Substitutions in a nanobody against a bacterial DUF1330 domain-containing protein

The target was a bacterial DUF1330 domain-containing protein: MSKGYWIARVDVHDADGYPAYVETAKPAFERFGANFLARGGKTDAIEGPGRARNVIIEFPSFQHAVDCYNSPEYQEAVKIRQKVADGEIVIVEGI

The starting nanobody was: QVQLQESGGGLVQPGGSLRLSCAASGFTFRNYSMYWVRQAPEKGLEWVSTIFKIGGRTYYKDSVKGRFTVSRDNAKNTLYLQMNSLKPEDAAQYYCARERPGIYPSVENLYRGQGTQVTVSS

Predicted complex (target, then binder):
């Protein structure tokens, strides 16, 4: 079965509030089998504007990745994240 | 080696102004969003302001919005904080800061300089 992935590009503006998002999101990632492949490491934005924090998360399937985002636990974390950071999440199926 | 050197602190009266500067070296300054954080005596670090890289959107803690202005000069590798209408509660050690790779941004996790002291007293 093909894996599912979150590709997230994030600029964190409220450094006081961002840790609460991280802690609130943790149970959802644990429940749906998230495996972080990149998590805010060294970044070089080669073309286009880019964002400072880049995250790649692998899930057991595309549906696991979708279900994680839509879970009650993660949706509580979304409320926090949207106040303290700007960015986008794209969910993709692997080969 | 990331180096951040703050300057421009001092003693001012309530209602006064100061302009802080931060000289950055050891990294490609224009590629990073930058932060100001502060710490009052016997208090934790507190986020004050953020300026994103090229195109520079700015964000402020509510208590300083309208009084403080963050800016940057990428040609000079310098971050600034213009502080107007200073209040006693703004007195703190002010730090210029940059995100640290491999860990999420929080006031505790940022690379900080040595800081510059702002004192507000009548």
């Amino acid at each position: 079965m093909s894996k599912g992935y979150w590709i997230a590009r994030v600029d964190v503006h409220d450094a006081d509030g961002y840790p609460a998002y991280v802690e609130t999101a943790k149970p959802a990632f644990e429940r749906f089998g998230a495996n972080f492949l990149a998590r805010g490491g060294k970044t070089d934005a080669i073309e286009g504007p880019g964002r400072a924090r880049n995250v790649i998360i692998e899930f057991p399937s595309f549906q696991h990745a979708v279900d994680c985002y839509n879970s009650p636990e993660y949706q509580e974390a979304v409320k926090i994240r949207q106040k303290v950071a700007d960015g986008e999440i794209v969910i993709v199926e692997g080969i | 080696q990331v180096q951040l050197q703050e300057s421009g602190g001092g003693l001012v009266q309530p209602g006064g102004s100061l302009r802080l500067s931060c000289a950055a070296s050891g990294f490609t300054f224009r590629n990073y969003s930058m932060y100001w954080v502060r710490q009052a005596p016997e208090k934790g670090l507190e986020w004050v302001s953020t300026i994103f890289k090229i195109g520079g959107r700015t964000y402020y803690k509510d208590s300083v919005k309208g009084r403080f202005t963050v800016s940057r000069d990428n040609a000079k590798n310098t971050l600034y904080l213009q502080m107007n209408s200073l209040k006693p509660e703004d007195a703190a050690q002010y730090y210029c800061a940059r995100e640290r790779p491999g860990i999420y941004p929080s006031v505790e996790n940022l690379y900080r300089g040595q800081g510059t002291q702002v004192t507000v007293s009548s």

The structures and binding effects described here, however plausible, were computed and not measured.

Round 1 put arginine in place of the binder's Tyr59, which lay against target His13 and hydrogen-bonded to target Asp86. Here's my read: probably no real difference in predicted affinity, so the starting design remained the baseline. Arginine still covered His13 and formed a salt bridge with Asp86, apparently an even trade.

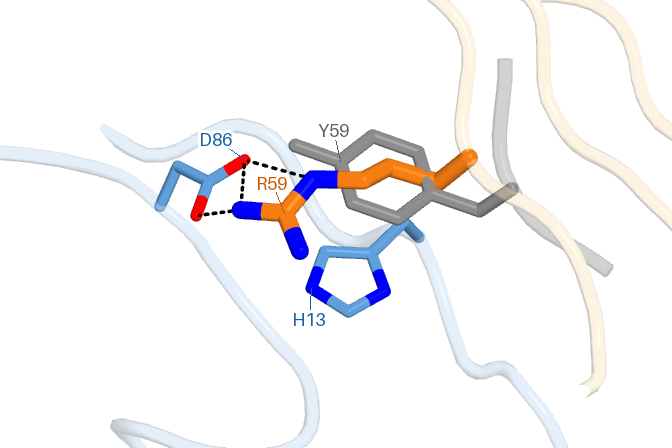
Arginine (orange) in place of Tyr59 (gray), with target His13 and Asp86 (blue). The close-ups each come from a single predicted structure, whose polar contacts are dashed; the text counts only contacts that most of the models share.

Round 2 tried phenylalanine in place of CDR3's Leu110, which grazed target Ala15. With it installed, the binder was predicted to be about equivalent, and leucine stayed. The ring made fuller contact with Ala15, while a backbone hydrogen bond from binder Ile103 to target Arg53 replaced one from binder Gly102 to target Gly40. These changes may have cancelled out.

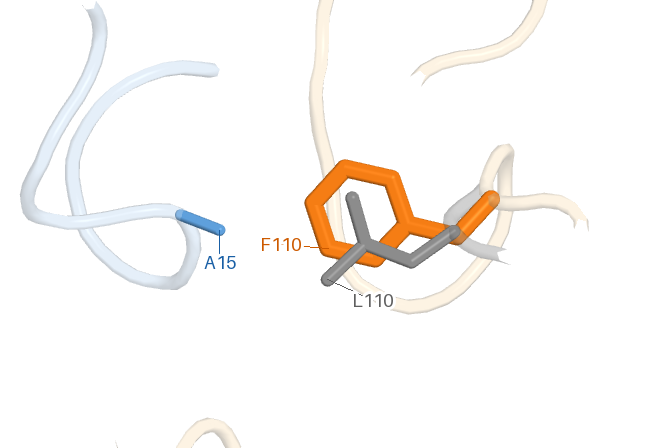
Phenylalanine in place of Leu110, beside target Ala15.

Round 3 combined glycine in place of Tyr35, aspartate in place of Tyr59 and histidine in place of Tyr104. On the target, Tyr35 touched Ala15 and hydrogen-bonded to the Val12 backbone, Tyr59 met His13 and Asp86, and Tyr104 rested on Tyr18, Pro19 and Val22. The result was modelled as far looser than the baseline and dropped. No reliable binding arrangement emerged. Losing so much aromatic surface probably hurt, but no single substitution could be blamed.

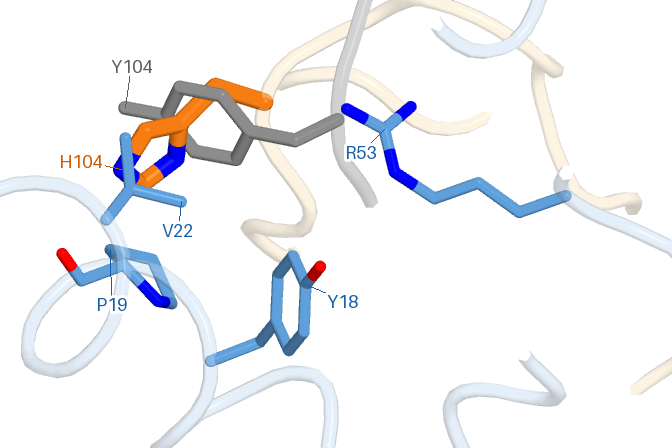
Histidine in place of Tyr104, overlaid on the earlier pose, with target Tyr18, Pro19, Val22 and Arg53.

Round 4 put leucine in place of Tyr35, the CDR1 residue reaching target Val12 and Ala15. My read was a probable loss in predicted affinity, so tyrosine stayed. The variant could not be placed with confidence. Leucine is shorter and lacks a hydroxyl, so it presumably forfeited the bond to Val12.

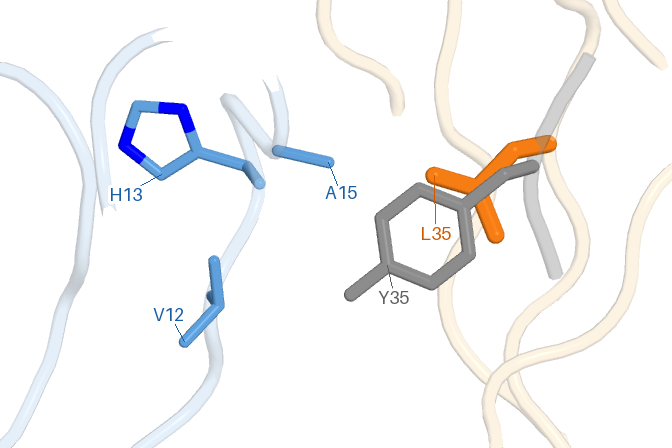
Leucine in place of Tyr35, near target Val12, His13 and Ala15.

Round 5 tried threonine in place of CDR2's Tyr59, the partner of target His13 and Asp86. With threonine installed, the binder was expected to be inferior and was set aside. Its position on the target was uncertain. Since arginine had been tolerated, I suspect threonine was too short to cover His13.

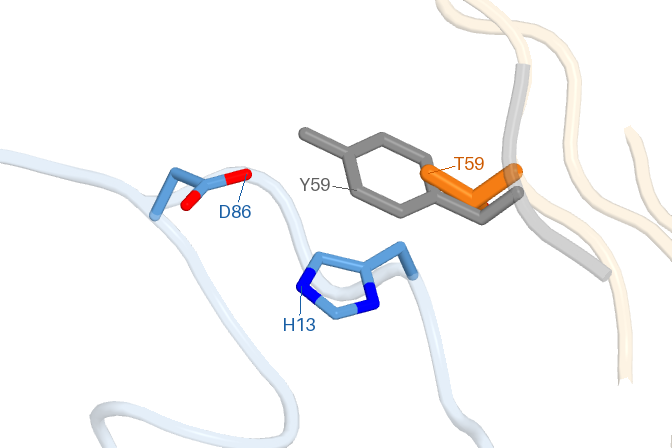
Threonine in place of Tyr59, with target His13 and Asp86.

Round 6 put tyrosine in place of CDR2's Phe52, which sat against target Asp11, Val12 and His13. The resulting binder was computed to be tighter and became the baseline. Tyrosine traded contact with Val12 for target Asp86, and hydrogen-bonded to His13, Asp86 and the Asp11 backbone. Binder Lys53 also met target Arg51, whose like charge no longer sat near binder Arg57. The added hydroxyl probably suited the polar groups surrounding the ring.

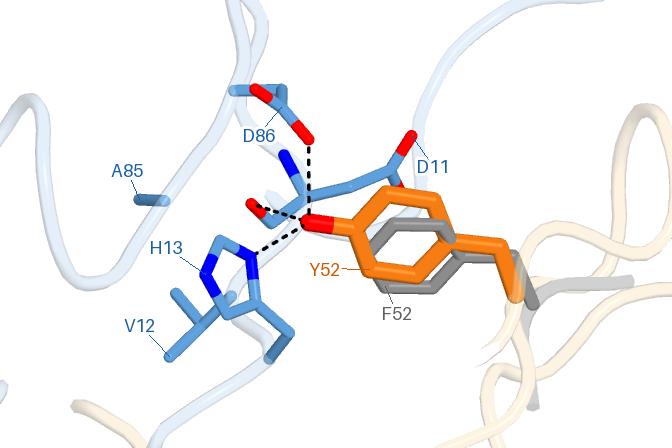
Tyrosine in place of Phe52, among target Asp11, Val12, His13, Ala85 and Asp86.

Round 7 combined alanine in place of Ser33, asparagine in place of Ser106 and isoleucine in place of Val107. On the target, Ser33 brushed Asp11 and Ala52, Ser106 touched Pro19, and Val107 lay against Ala15, their backbones hydrogen-bonded. I read this as a large predicted loss in affinity, and none was kept. Without a dependable model of the complex, the cause stayed unclear.

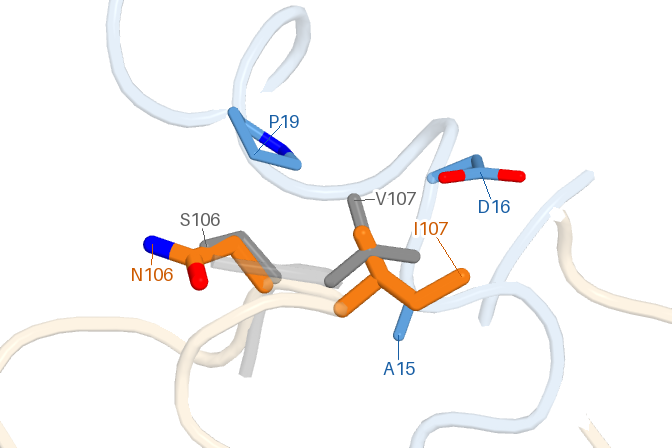
Isoleucine in place of Val107 and asparagine in place of Ser106, with target Ala15, Asp16 and Pro19.

Round 8 tried asparagine in place of CDR1's Ser33, which only skimmed target Asp11 and Ala52. With asparagine installed, the binder was predicted to be far superior, and it became the baseline. The new side chain hydrogen-bonded to Asp11. Its extra reach probably brought a donor to an acidic residue that serine had hardly engaged.

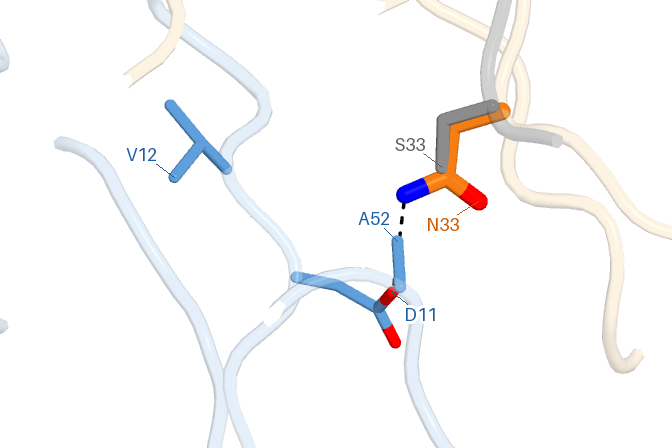
Asparagine in place of Ser33, near target Asp11, Val12 and Ala52.

Round 9 retested leucine in place of Tyr35, which now touched target His13 and Ala15 while bonding to the Val12 backbone. This binder was modelled as far looser than the baseline and discarded. Leucine scarcely reached Ala15, and binder Ser106 left target Pro19, although binder Pro105 met target Arg53. Losing tyrosine's hydrogen bond and packing seemed the likeliest cause.

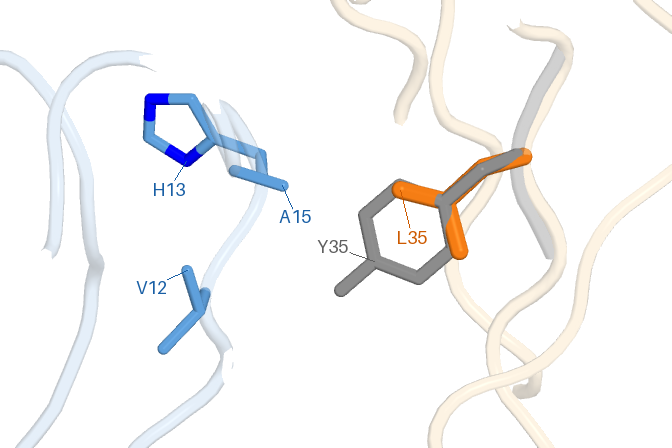
Leucine in place of Tyr35, with target Val12, His13 and Ala15.

Round 10 combined arginine in place of Lys53, phenylalanine in place of Tyr59 and phenylalanine in place of Pro105. On the target, Lys53 touched Arg51 and bonded to the Pro49 backbone, Tyr59 engaged His13 and Asp86, and Pro105 contacted Val12. My read was a probable gain in predicted affinity, and all three entered the baseline.

Binder Arg53 hydrogen-bonded to the backbones of target Pro49 and Gly50. Phe59 kept target His13 but gave up Asp86, and Phe105 spread across target Val12, Ala15 and Tyr18. CDR3 also gained contacts with target Arg39, Gly41 and Arg53, while binder Tyr104 left Tyr18, and His13 lost its packing with binder Tyr35 and its bond to binder Tyr52. Broader hydrophobic contact may have helped, but the credit could not be divided.

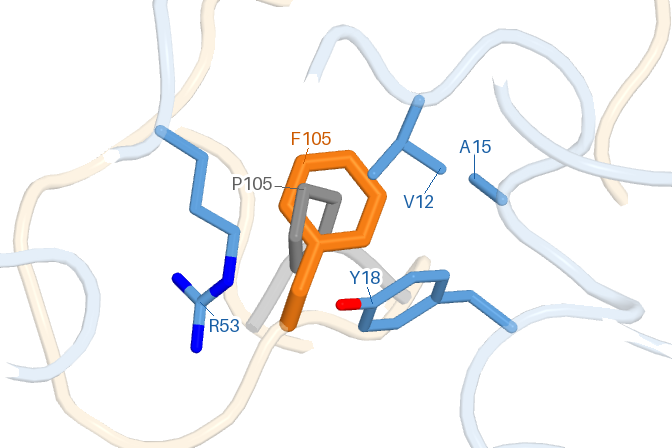
Phenylalanine in place of Pro105, with target Val12, Ala15, Tyr18 and Arg53.

Round 11 put arginine in place of CDR3's Phe105, which covered target Val12, Ala15 and Tyr18. With arginine installed, the binder was expected to be inferior, so phenylalanine stayed. Arginine reached Val12 and Tyr18 but missed Ala15, while binder Glu99 met target Ala52. A flexible, charged side chain probably suited this largely nonpolar patch less well.

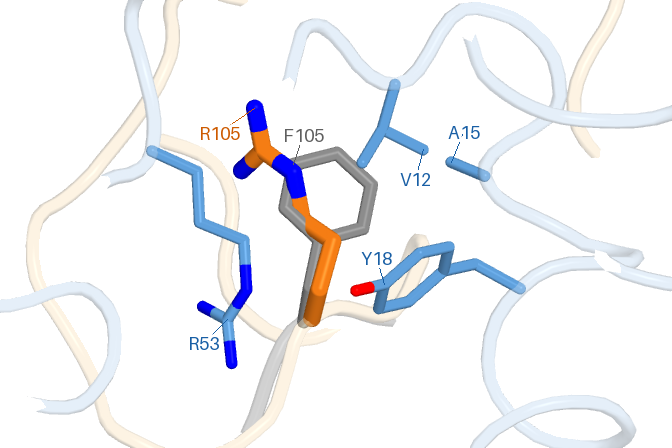
Arginine in place of Phe105, with target Val12, Ala15, Tyr18 and Arg53.

Round 12 combined histidine in place of Tyr35, glutamate in place of Thr50 and valine in place of Ile103. On the target, Tyr35 bonded to the Val12 backbone, Thr50 touched His13 and bonded to its backbone, and Ile103 lay against Arg39 while its own backbone bonded to Arg53. The result was computed to bind far more loosely and was dropped. No trustworthy arrangement emerged. Disrupted bonds to the target backbone were a plausible cause, though the substitutions were not separated.

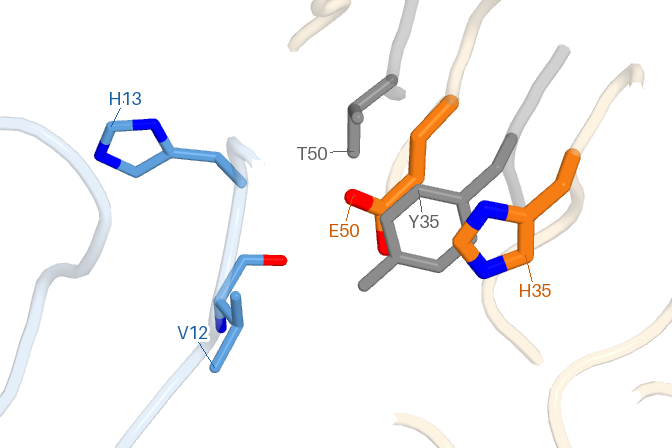
Glutamate in place of Thr50 and histidine in place of Tyr35, beside target Val12 and His13.

Round 13 tried arginine in place of Asn33, which hydrogen-bonded to target Asp11. I read the prediction as a large loss in affinity, and asparagine stayed. Yet arginine formed a salt bridge with Asp11, bonded to the target's Val12 backbone and packed against both, while binder Arg53 lost its bond to target Gly50. These contacts did not explain the drop; perhaps fitting such a long, charged group was costly.

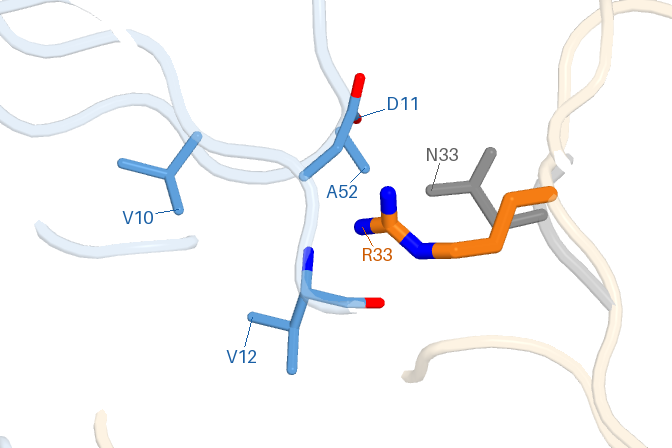
Arginine in place of Asn33, with target Val10, Asp11, Val12 and Ala52.

Round 14 put isoleucine in place of Tyr35, still bonded to the target's Val12 backbone. With it installed, the binder was predicted to be far inferior, and the baseline held. Isoleucine made no lasting contact with the target. Like leucine, it presumably lacked both the reach and the hydroxyl.

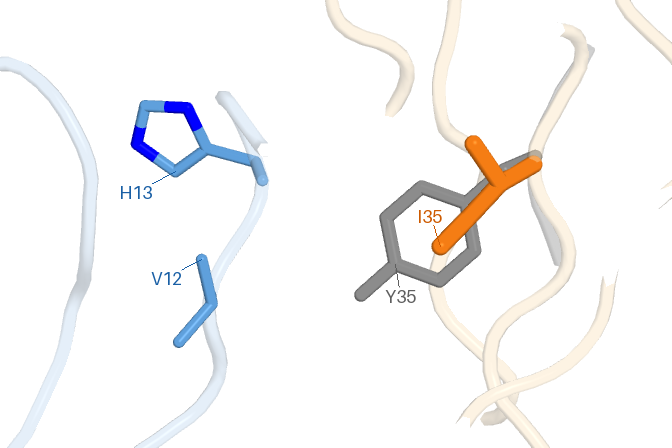
Isoleucine in place of Tyr35, near target Val12 and His13.

Round 15 combined phenylalanine in place of Tyr52, threonine in place of Ile103 and asparagine in place of Tyr104. On the target, Tyr52 touched His13 and bonded to Asp86 and the Asp11 backbone, Ile103 engaged Arg39 and Arg53, and Tyr104 grazed Arg53. The result was modelled as looser than the baseline and not kept. Positions 103 and 104 retained their contacts, whereas Phe52 packed without hydrogen bonds. Together with round 6, that suggested the missing hydroxyl mattered, though the other substitutions may have contributed.

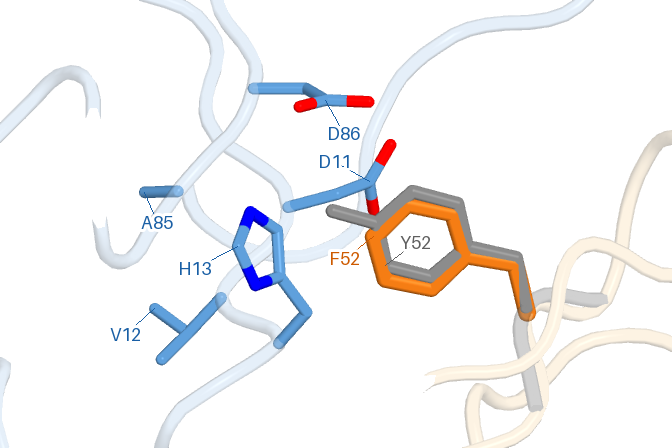
Phenylalanine in place of Tyr52, among target Asp11, Val12, His13, Ala85 and Asp86.

Round 16 tried isoleucine in place of Phe105, which rested on target Val12, Ala15 and Tyr18. My read was a probable loss in predicted affinity, so phenylalanine stayed. Isoleucine exchanged Tyr18 for target Arg53 and, among other shifts, CDR3 lost contacts with target Gly40 and Gly41. Hydrophobicity alone seemed insufficient without a ring spanning the patch.

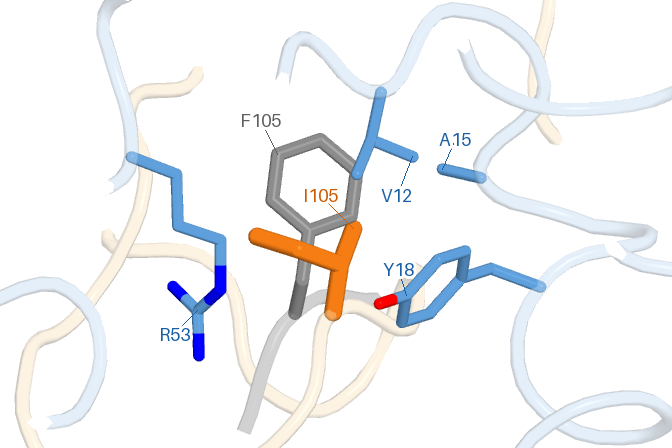
Isoleucine in place of Phe105, with target Val12, Ala15, Tyr18 and Arg53.

The best design came from round 10, carried Asn33, Tyr52, Arg53, Phe59 and Phe105, and was predicted to bind far better than the start, with a confidently modelled interface: QVQLQESGGGLVQPGGSLRLSCAASGFTFRNYNMYWVRQAPEKGLEWVSTIYRIGGRTFYKDSVKGRFTVSRDNAKNTLYLQMNSLKPEDAAQYYCARERPGIYFSVENLYRGQGTQVTVSS

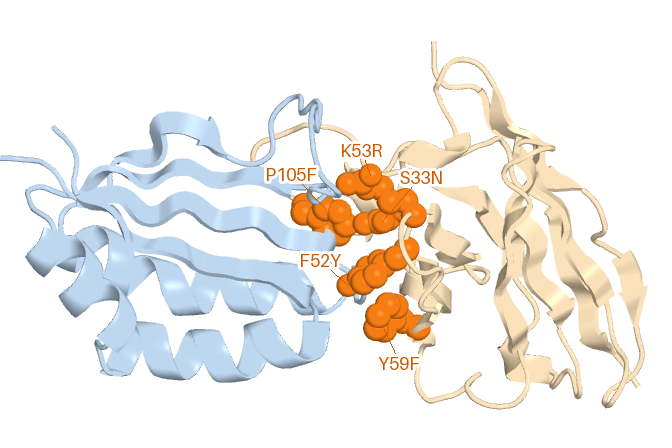
The final complex, with the target pale blue, the binder pale orange and substituted side chains as orange spheres.

Overall, the predictions favored a binder that gripped the target from Asp11 to Asp16, often by its backbone. On the binder, that meant a compact amide at 33, tyrosines with their hydroxyls at 35 and 52, and a side chain at 59 large enough to cover target His13. Binder Trp47 and Thr50 held the same stretch and binder Arg57 paired with target Asp86, though none was tested alone. In CDR3, the predictions favored phenylalanine at 105 across target Val12, Ala15 and Tyr18, with binder residues 101 to 103 lying along target Arg39 to Lys42. They argued against aliphatic replacements for Tyr35, a short residue at 59, isoleucine or arginine at 105, and arginine at 33, even with a salt bridge on offer.